Designing a nanobody against a CBS domain-containing protein

An arginine on a short helical stretch stood out at this site, where it met two tyrosines and a glutamate of the starting nanobody. The target was a CBS domain-containing protein, and the rest of the site lay mostly in loops that mixed hydrophobic, polar and acidic side chains. All structures and binding changes here were computed from predicted interfaces, and none was measured.

The target sequence: MEDVFVARLMSTTLHTVTPDTLVEDAAQLILDNNISSVIVVDEDNRLEGILTTTDFVDIVAKSQPKAQTTVERYMTTDVITAGAQDSILSVAESMTEHGFHHMPVVDEEEGVIGMIATSDLAAYLSQTGQLARS

The starting nanobody: EVQLLESGGGEVQPGGSLRLSCAASGSTIRPKFMSWYRQAPGKQREWVSTILVPSYIEYAESVKGRFTISRDNAKNTLYLQMSSLRAEDTAVYYCARAENYRGIERGNADYWGQGTLVTVKP

Residues were numbered sequentially along each chain, without an antibody scheme. That arginine, target R8, formed a salt bridge with binder E58, hydrogen-bonded to binder Y56 and rested against binder Y101. Y56, in CDR2, also covered target F5, A7, A84 and Q85. This design was the first reference, the best so far against which a step was judged.

In step 1 the binder was altered by F33H, Y56H, E99G and R106H, and its predicted grip loosened greatly. It could no longer be placed reliably on the target. F33 in CDR1 had covered target A7 and T12, and E99 in CDR3 had hydrogen-bonded to target T12 and T13. Smaller, more polar rings at 33 and 56 may have packed poorly, but no swap could be singled out.

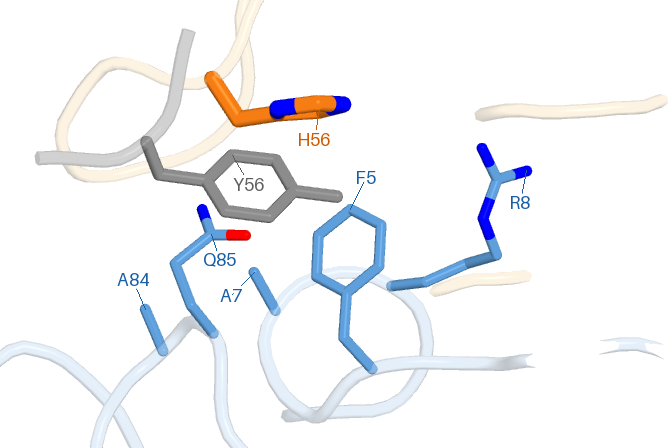
Y56H is shown with target F5, A7, R8, A84 and Q85, the old side chain in gray, the new in orange and the target residues in blue. Only one of the repeated predictions is pictured each time, with dashes for its possible hydrogen bonds; the description keeps to bonds found in a majority of the models.

With V53K, Y56W, E99Y and Y101Q present in step 2, the modelled hold was far weaker, again without a dependable pose. V53 in CDR2 had nestled against target D107, E110 and I113. A lysine might seem suited to those acids, but it and the bulkier tryptophan may have lacked room.

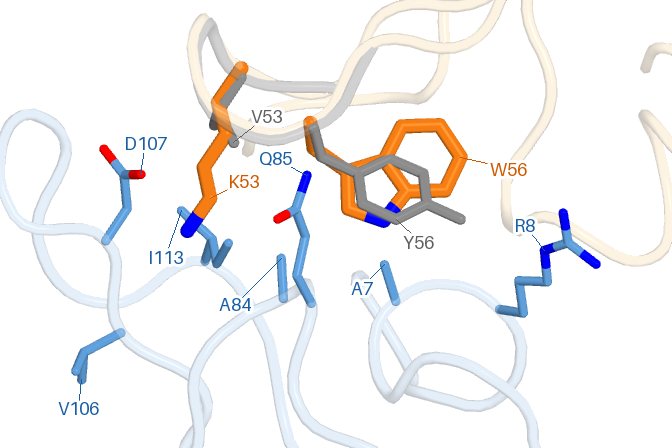
Y56W and V53K are laid onto the earlier design's pose, beside target A7, R8, A84, Q85, D107 and I113.

For R102V in step 3, the prediction was higher affinity. This CDR3 position gave up a hydrogen bond to target Q127, and the valine only grazed target R8. Elsewhere, binder E105 gained a salt bridge to R8, while binder L52 lost contact with target M10. The benefit was probably indirect, through the way the loop settled. V102 was carried into the new reference.

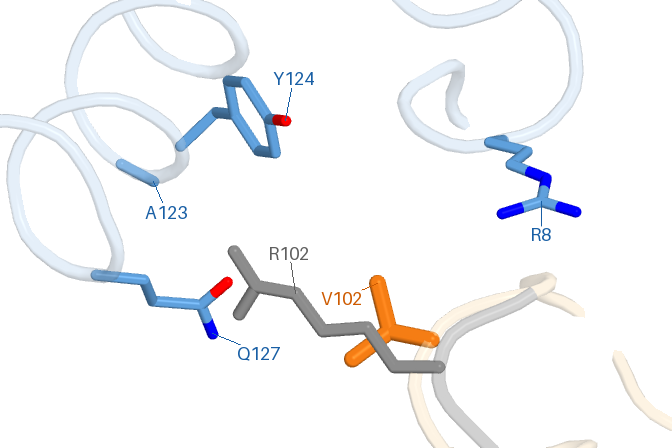
R102V is shown with target R8, A123, Y124 and Q127.

Step 4 altered CDR1 by P31N, and the predicted grip loosened. The proline had leaned on target E110 and I113, whereas the asparagine kept only I113. Binder K32 also lost its hydrogen bond to the backbone of target T12. New salt bridges from binder R30 and R71 to target E110 apparently did not compensate.

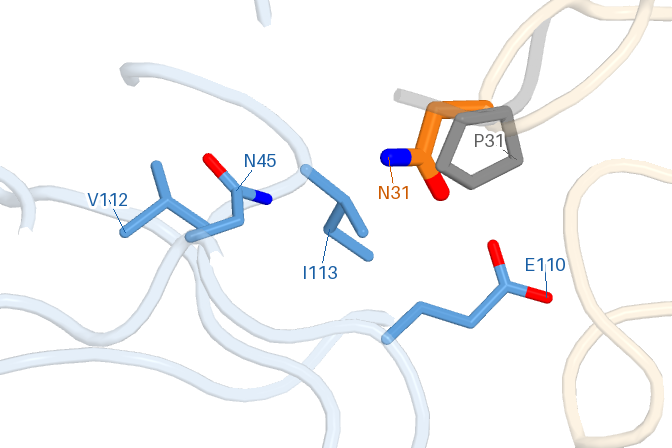
P31N is shown with target N45, E110, V112 and I113.

Given I29K, S55N, Y56A and Y101V in step 5, the computed hold weakened sharply, and no trustworthy pose emerged. Binder S55 had hydrogen-bonded to target Q85 and D107, while I29 had only brushed target N45. Removing both tyrosine rings beside target R8 was a plausible cause, though the swaps could not be separated.

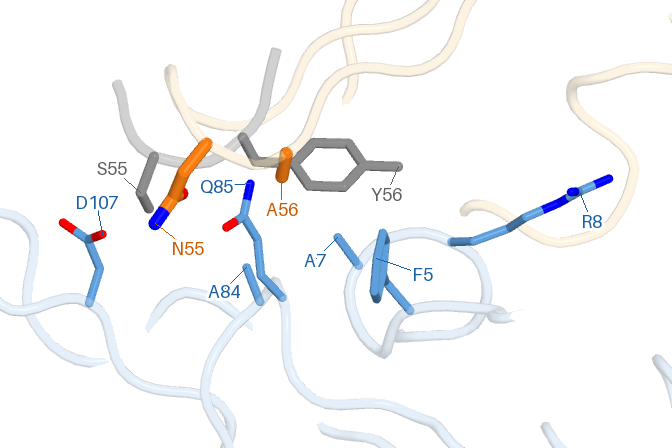
Y56A and S55N are shown with target F5, A7, R8, A84, Q85 and D107.

N100R, in step 6, was predicted to enhance affinity. The CDR3 asparagine had hydrogen-bonded to the backbone of target T12. The arginine instead bonded to the backbone of target L9, lay along S11 and formed a salt bridge with D120. Its length and positive tip seemed to let it reach both backbone and acid. Binder L52 regained target M10, and binder E99 added a backbone-to-backbone bond with target T12. R100 joined V102 in the reference.

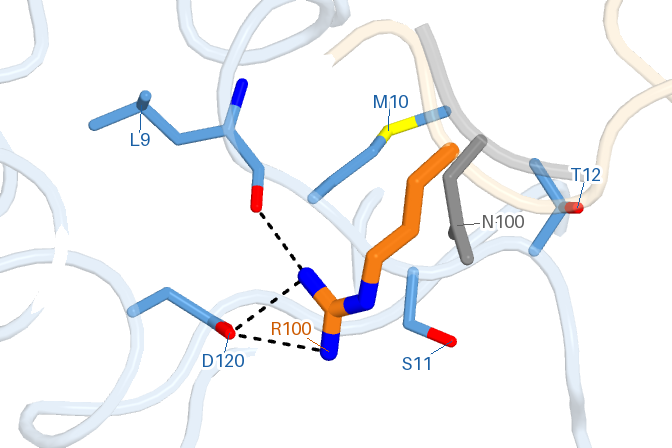
N100R is shown with target L9, M10, S11, T12 and D120.

Step 7 changed CDR2 by L52I, leaving the predicted grip about as it was. Isoleucine, similar in size and equally nonpolar, kept the contact with target M10. Binder F33 also reached M10 and framework R71 paired with target E110, but binder R30 left target T16. The reference kept its leucine.

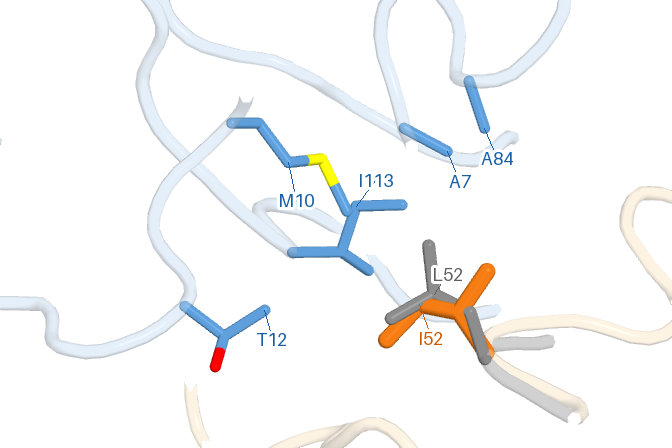
L52I is shown with target A7, M10, T12, A84 and I113.

With P31G, R100N, Y101M and V102R in step 8, the expected hold was much looser, and the binder's placement became uncertain. This set undid both accepted swaps, which probably contributed. It also removed the proline beside target I113 and the aromatic ring beside target R8.

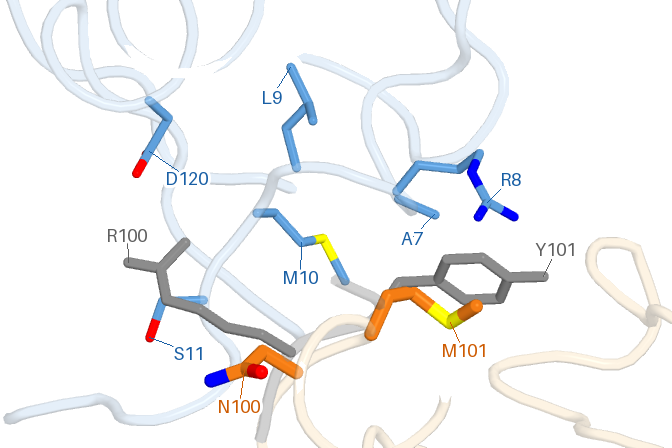
R100N and Y101M are shown with target A7, R8, L9, M10, S11 and D120.

The swaps of step 9, P31S, L52P, V53A and V102Y, were together predicted to reduce affinity. The serine hydrogen-bonded to target T12 and V112, the proline still met target M10, and the tyrosine reached target Q127. However, positions 31 and 53 both lost target E110, and binder R30 lost target T16. The added contacts may not have repaid the thinner packing of smaller side chains.

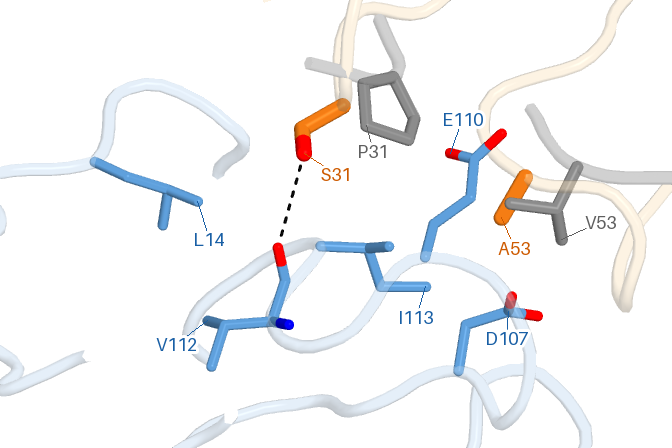
P31S and V53A are shown with target L14, D107, E110, V112 and I113.

In step 10 CDR3 was altered by Y101D, and the modelled grip slackened. The aspartate still touched target R8 but formed no salt bridge, despite the opposite charges. Binder Y56 lost its hydrogen bond to R8, and binder L52 left target M10. A broad ring seemed to support this arginine better than a short acid.

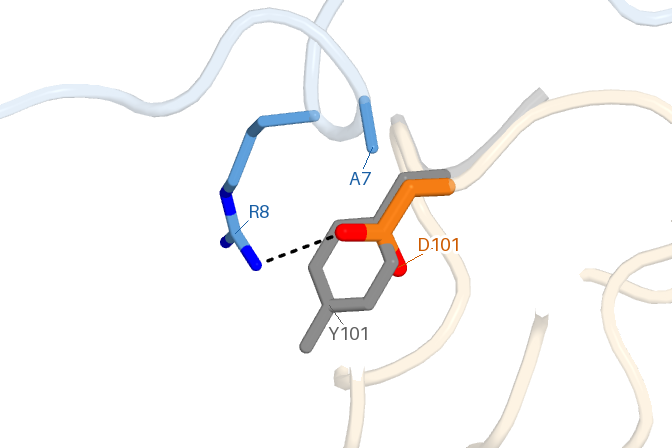
Y101D is shown with target A7 and R8.

Once R30K, L52D, Y56D and E99S were present in step 11, the predicted hold fell steeply, with no reliable pose. Aspartates replaced the side chains that had covered target M10, F5, A7 and A84. Burying charge against nonpolar groups is costly, which may explain part of the loss.

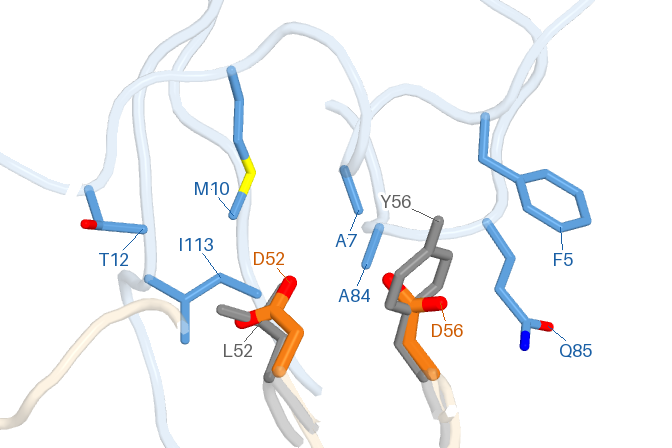
Y56D and L52D are laid onto the earlier design's pose, beside target F5, A7, M10, A84 and I113.

For L52E in step 12, the computed affinity was lower. The glutamate still touched target M10 and also reached I113, but binder P31 lost target E110 and binder R30 lost target T16. Since isoleucine had been tolerated, the likely trouble was a charge among hydrophobic neighbours.

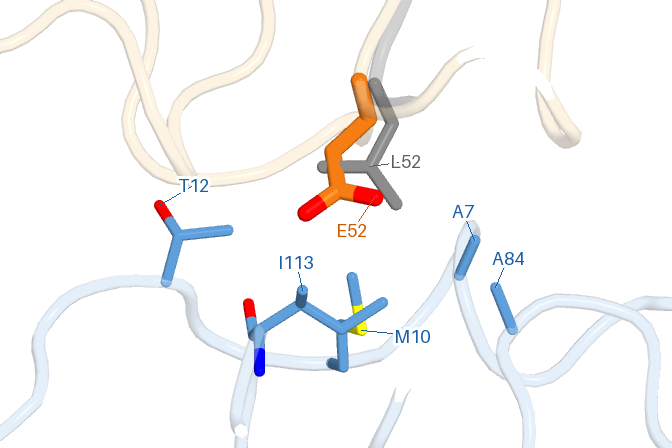
L52E is shown with target A7, M10, T12, A84 and I113.

Step 13 altered the binder by R100I, and its predicted grip loosened. Isoleucine merely skimmed target M10 and S11, with no bond to L9 or salt bridge to D120. This supported the view that the arginine's reach and charged tip mattered more than bulk.

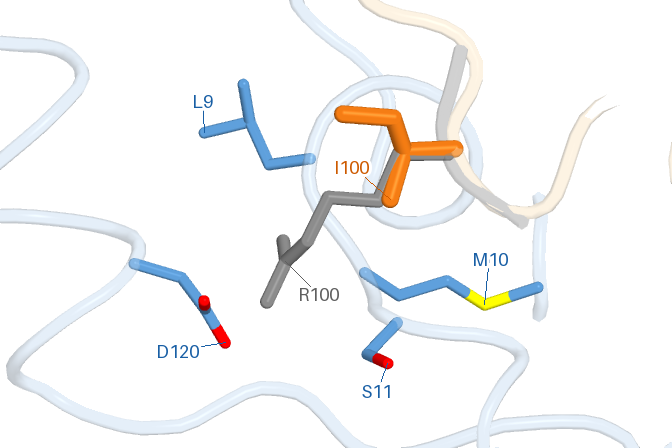
R100I is shown with target L9, M10, S11 and D120.

With P31N, L52I, A98S and R100N in step 14, the modelled hold was far weaker. Binder N31 hydrogen-bonded to the backbone of target V112 and binder I52 kept target M10, but neither S98 nor N100 made a lasting contact. Binder E99 lost its backbone-to-backbone bond with target T12. Giving up R100 was probably a major cost, though P31N had also been unfavorable alone.

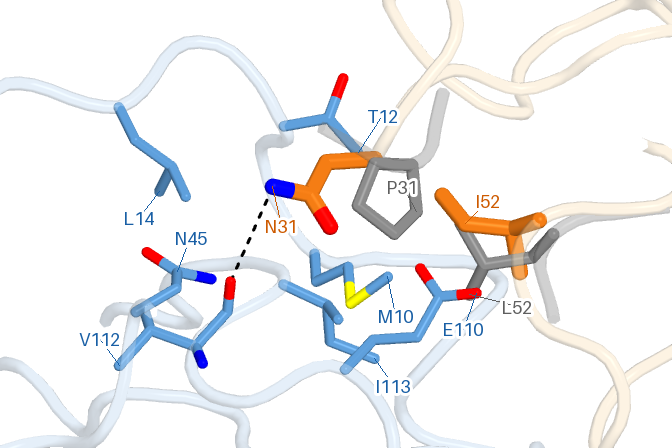
P31N and L52I are shown with target M10, T12, E110, V112 and I113.

Y56I, in step 15, was predicted to reduce affinity. Isoleucine touched target A7, A84 and Q85 but missed F5 and had no hydroxyl to offer R8. Binder L52 and V53 also lost target M10 and D107, respectively. The tyrosine's long, flat side chain appeared to help seat CDR2 as a whole.

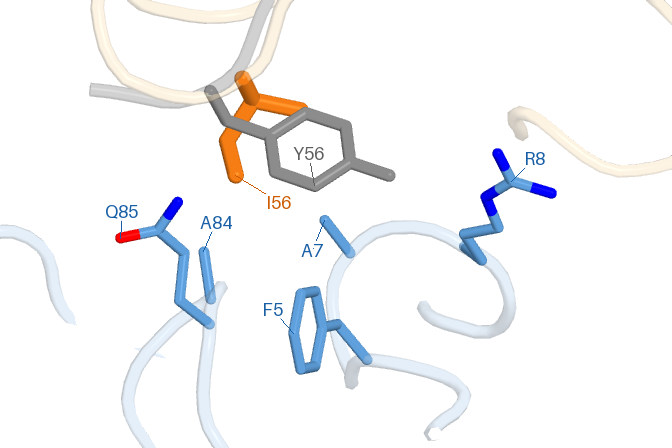
Y56I is shown with target F5, A7, R8, A84 and Q85.

In step 16 the binder was altered by P31N, P54E, V102P and N108G, and its predicted grip tightened. This time N31 hydrogen-bonded to target E110 while staying against both E110 and I113. Binder R30 and R71 formed salt bridges with that glutamate, although R30 left target T16 and binder Y56 lost its bond to target R8. The other new residues made no persistent contact and may have acted through loop shape. P31N had lost ground alone in step 4, with the same salt bridges, so the credit belonged to the combination. All four swaps entered the reference.

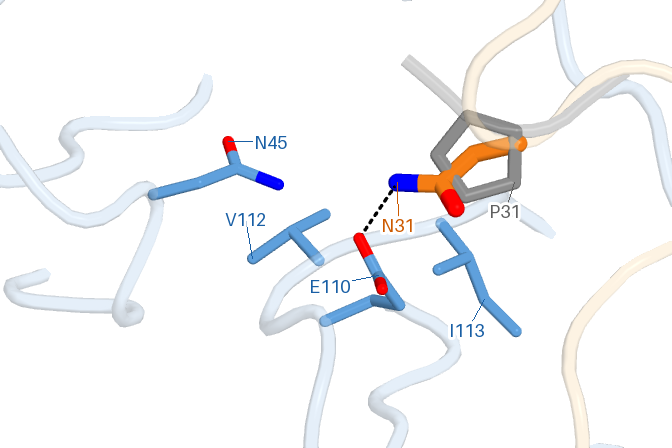
P31N is shown beside target N45, E110, V112 and I113.

Given F33G in step 17, the expected hold loosened greatly. Glycine had no side chain to cover target A7 and T12. Binder E99 lost its backbone pairing with T12, R100 its bond to target L9, and R71 its bridge to target E110. The ring thus seemed to brace contacts beyond its own.

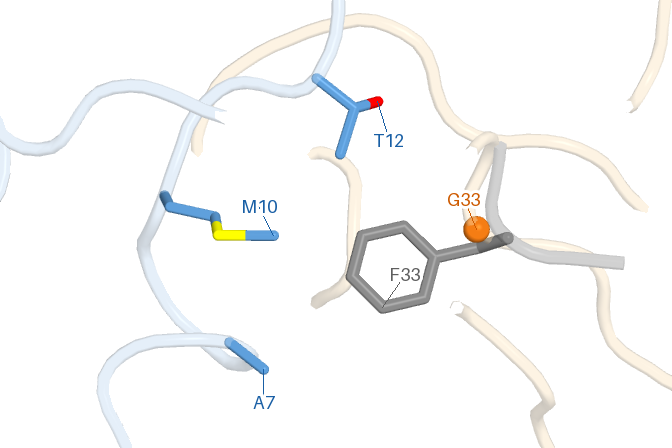
F33G is shown with target A7, M10 and T12.

For N31G, R100N, Y101L and E105D in step 18, the prediction was much lower affinity. Binder G31 lost target E110 and I113, and binder N100 lost the links to target L9 and D120. The leucine still met target R8, and position 105 had no stable contact before or after. The losses at 31 and 100 were the likeliest causes, though neither was isolated.

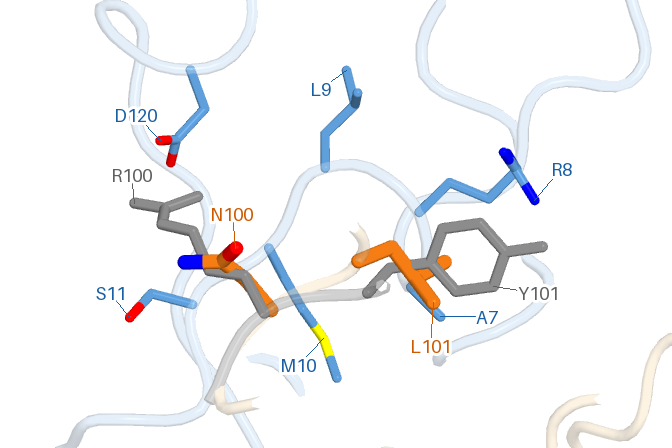
R100N and Y101L are shown with target A7, R8, L9, M10, S11 and D120.

The best design overall came from step 16 and carried P31N, P54E, N100R, R102P and N108G relative to the start. It was predicted to bind far better than the starting nanobody, with a confidently modelled interface.

Its sequence: EVQLLESGGGEVQPGGSLRLSCAASGSTIRNKFMSWYRQAPGKQREWVSTILVESYIEYAESVKGRFTISRDNAKNTLYLQMSSLRAEDTAVYYCARAERYPGIERGGADYWGQGTLVTVKP

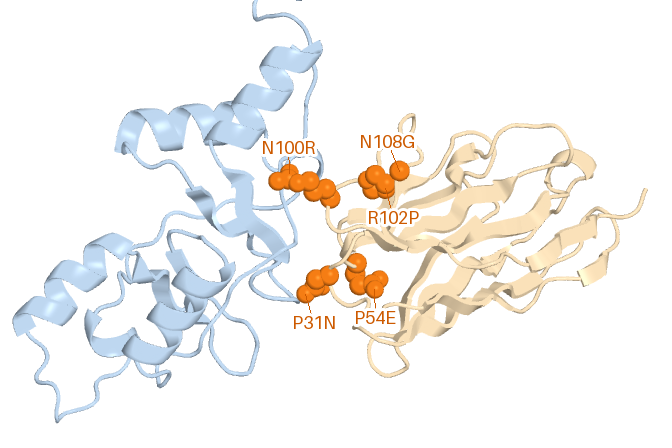
The whole final complex is shown with the target in pale blue, the binder in pale orange and the side chains that differ from the start as orange spheres.

The predictions favored a binder with aromatic rings at 33, over target A7 and T12, at 56, over target F5, A7 and A84, and at 101, against target R8. They favored leucine or isoleucine at 52 beside target M10, and arginine at 100 to reach target D120 and the L9 backbone. In the best combination, binder R30, N31 and R71 gathered around target E110. That design also kept binder V53 and S55 by target D107, E58 by target R8, and K32 and E99 by target T12, though none of these was tested alone. The changes to avoid were acids at 52 or 101, loss of the rings at 33 or 56, and a shorter, uncharged side chain at 100.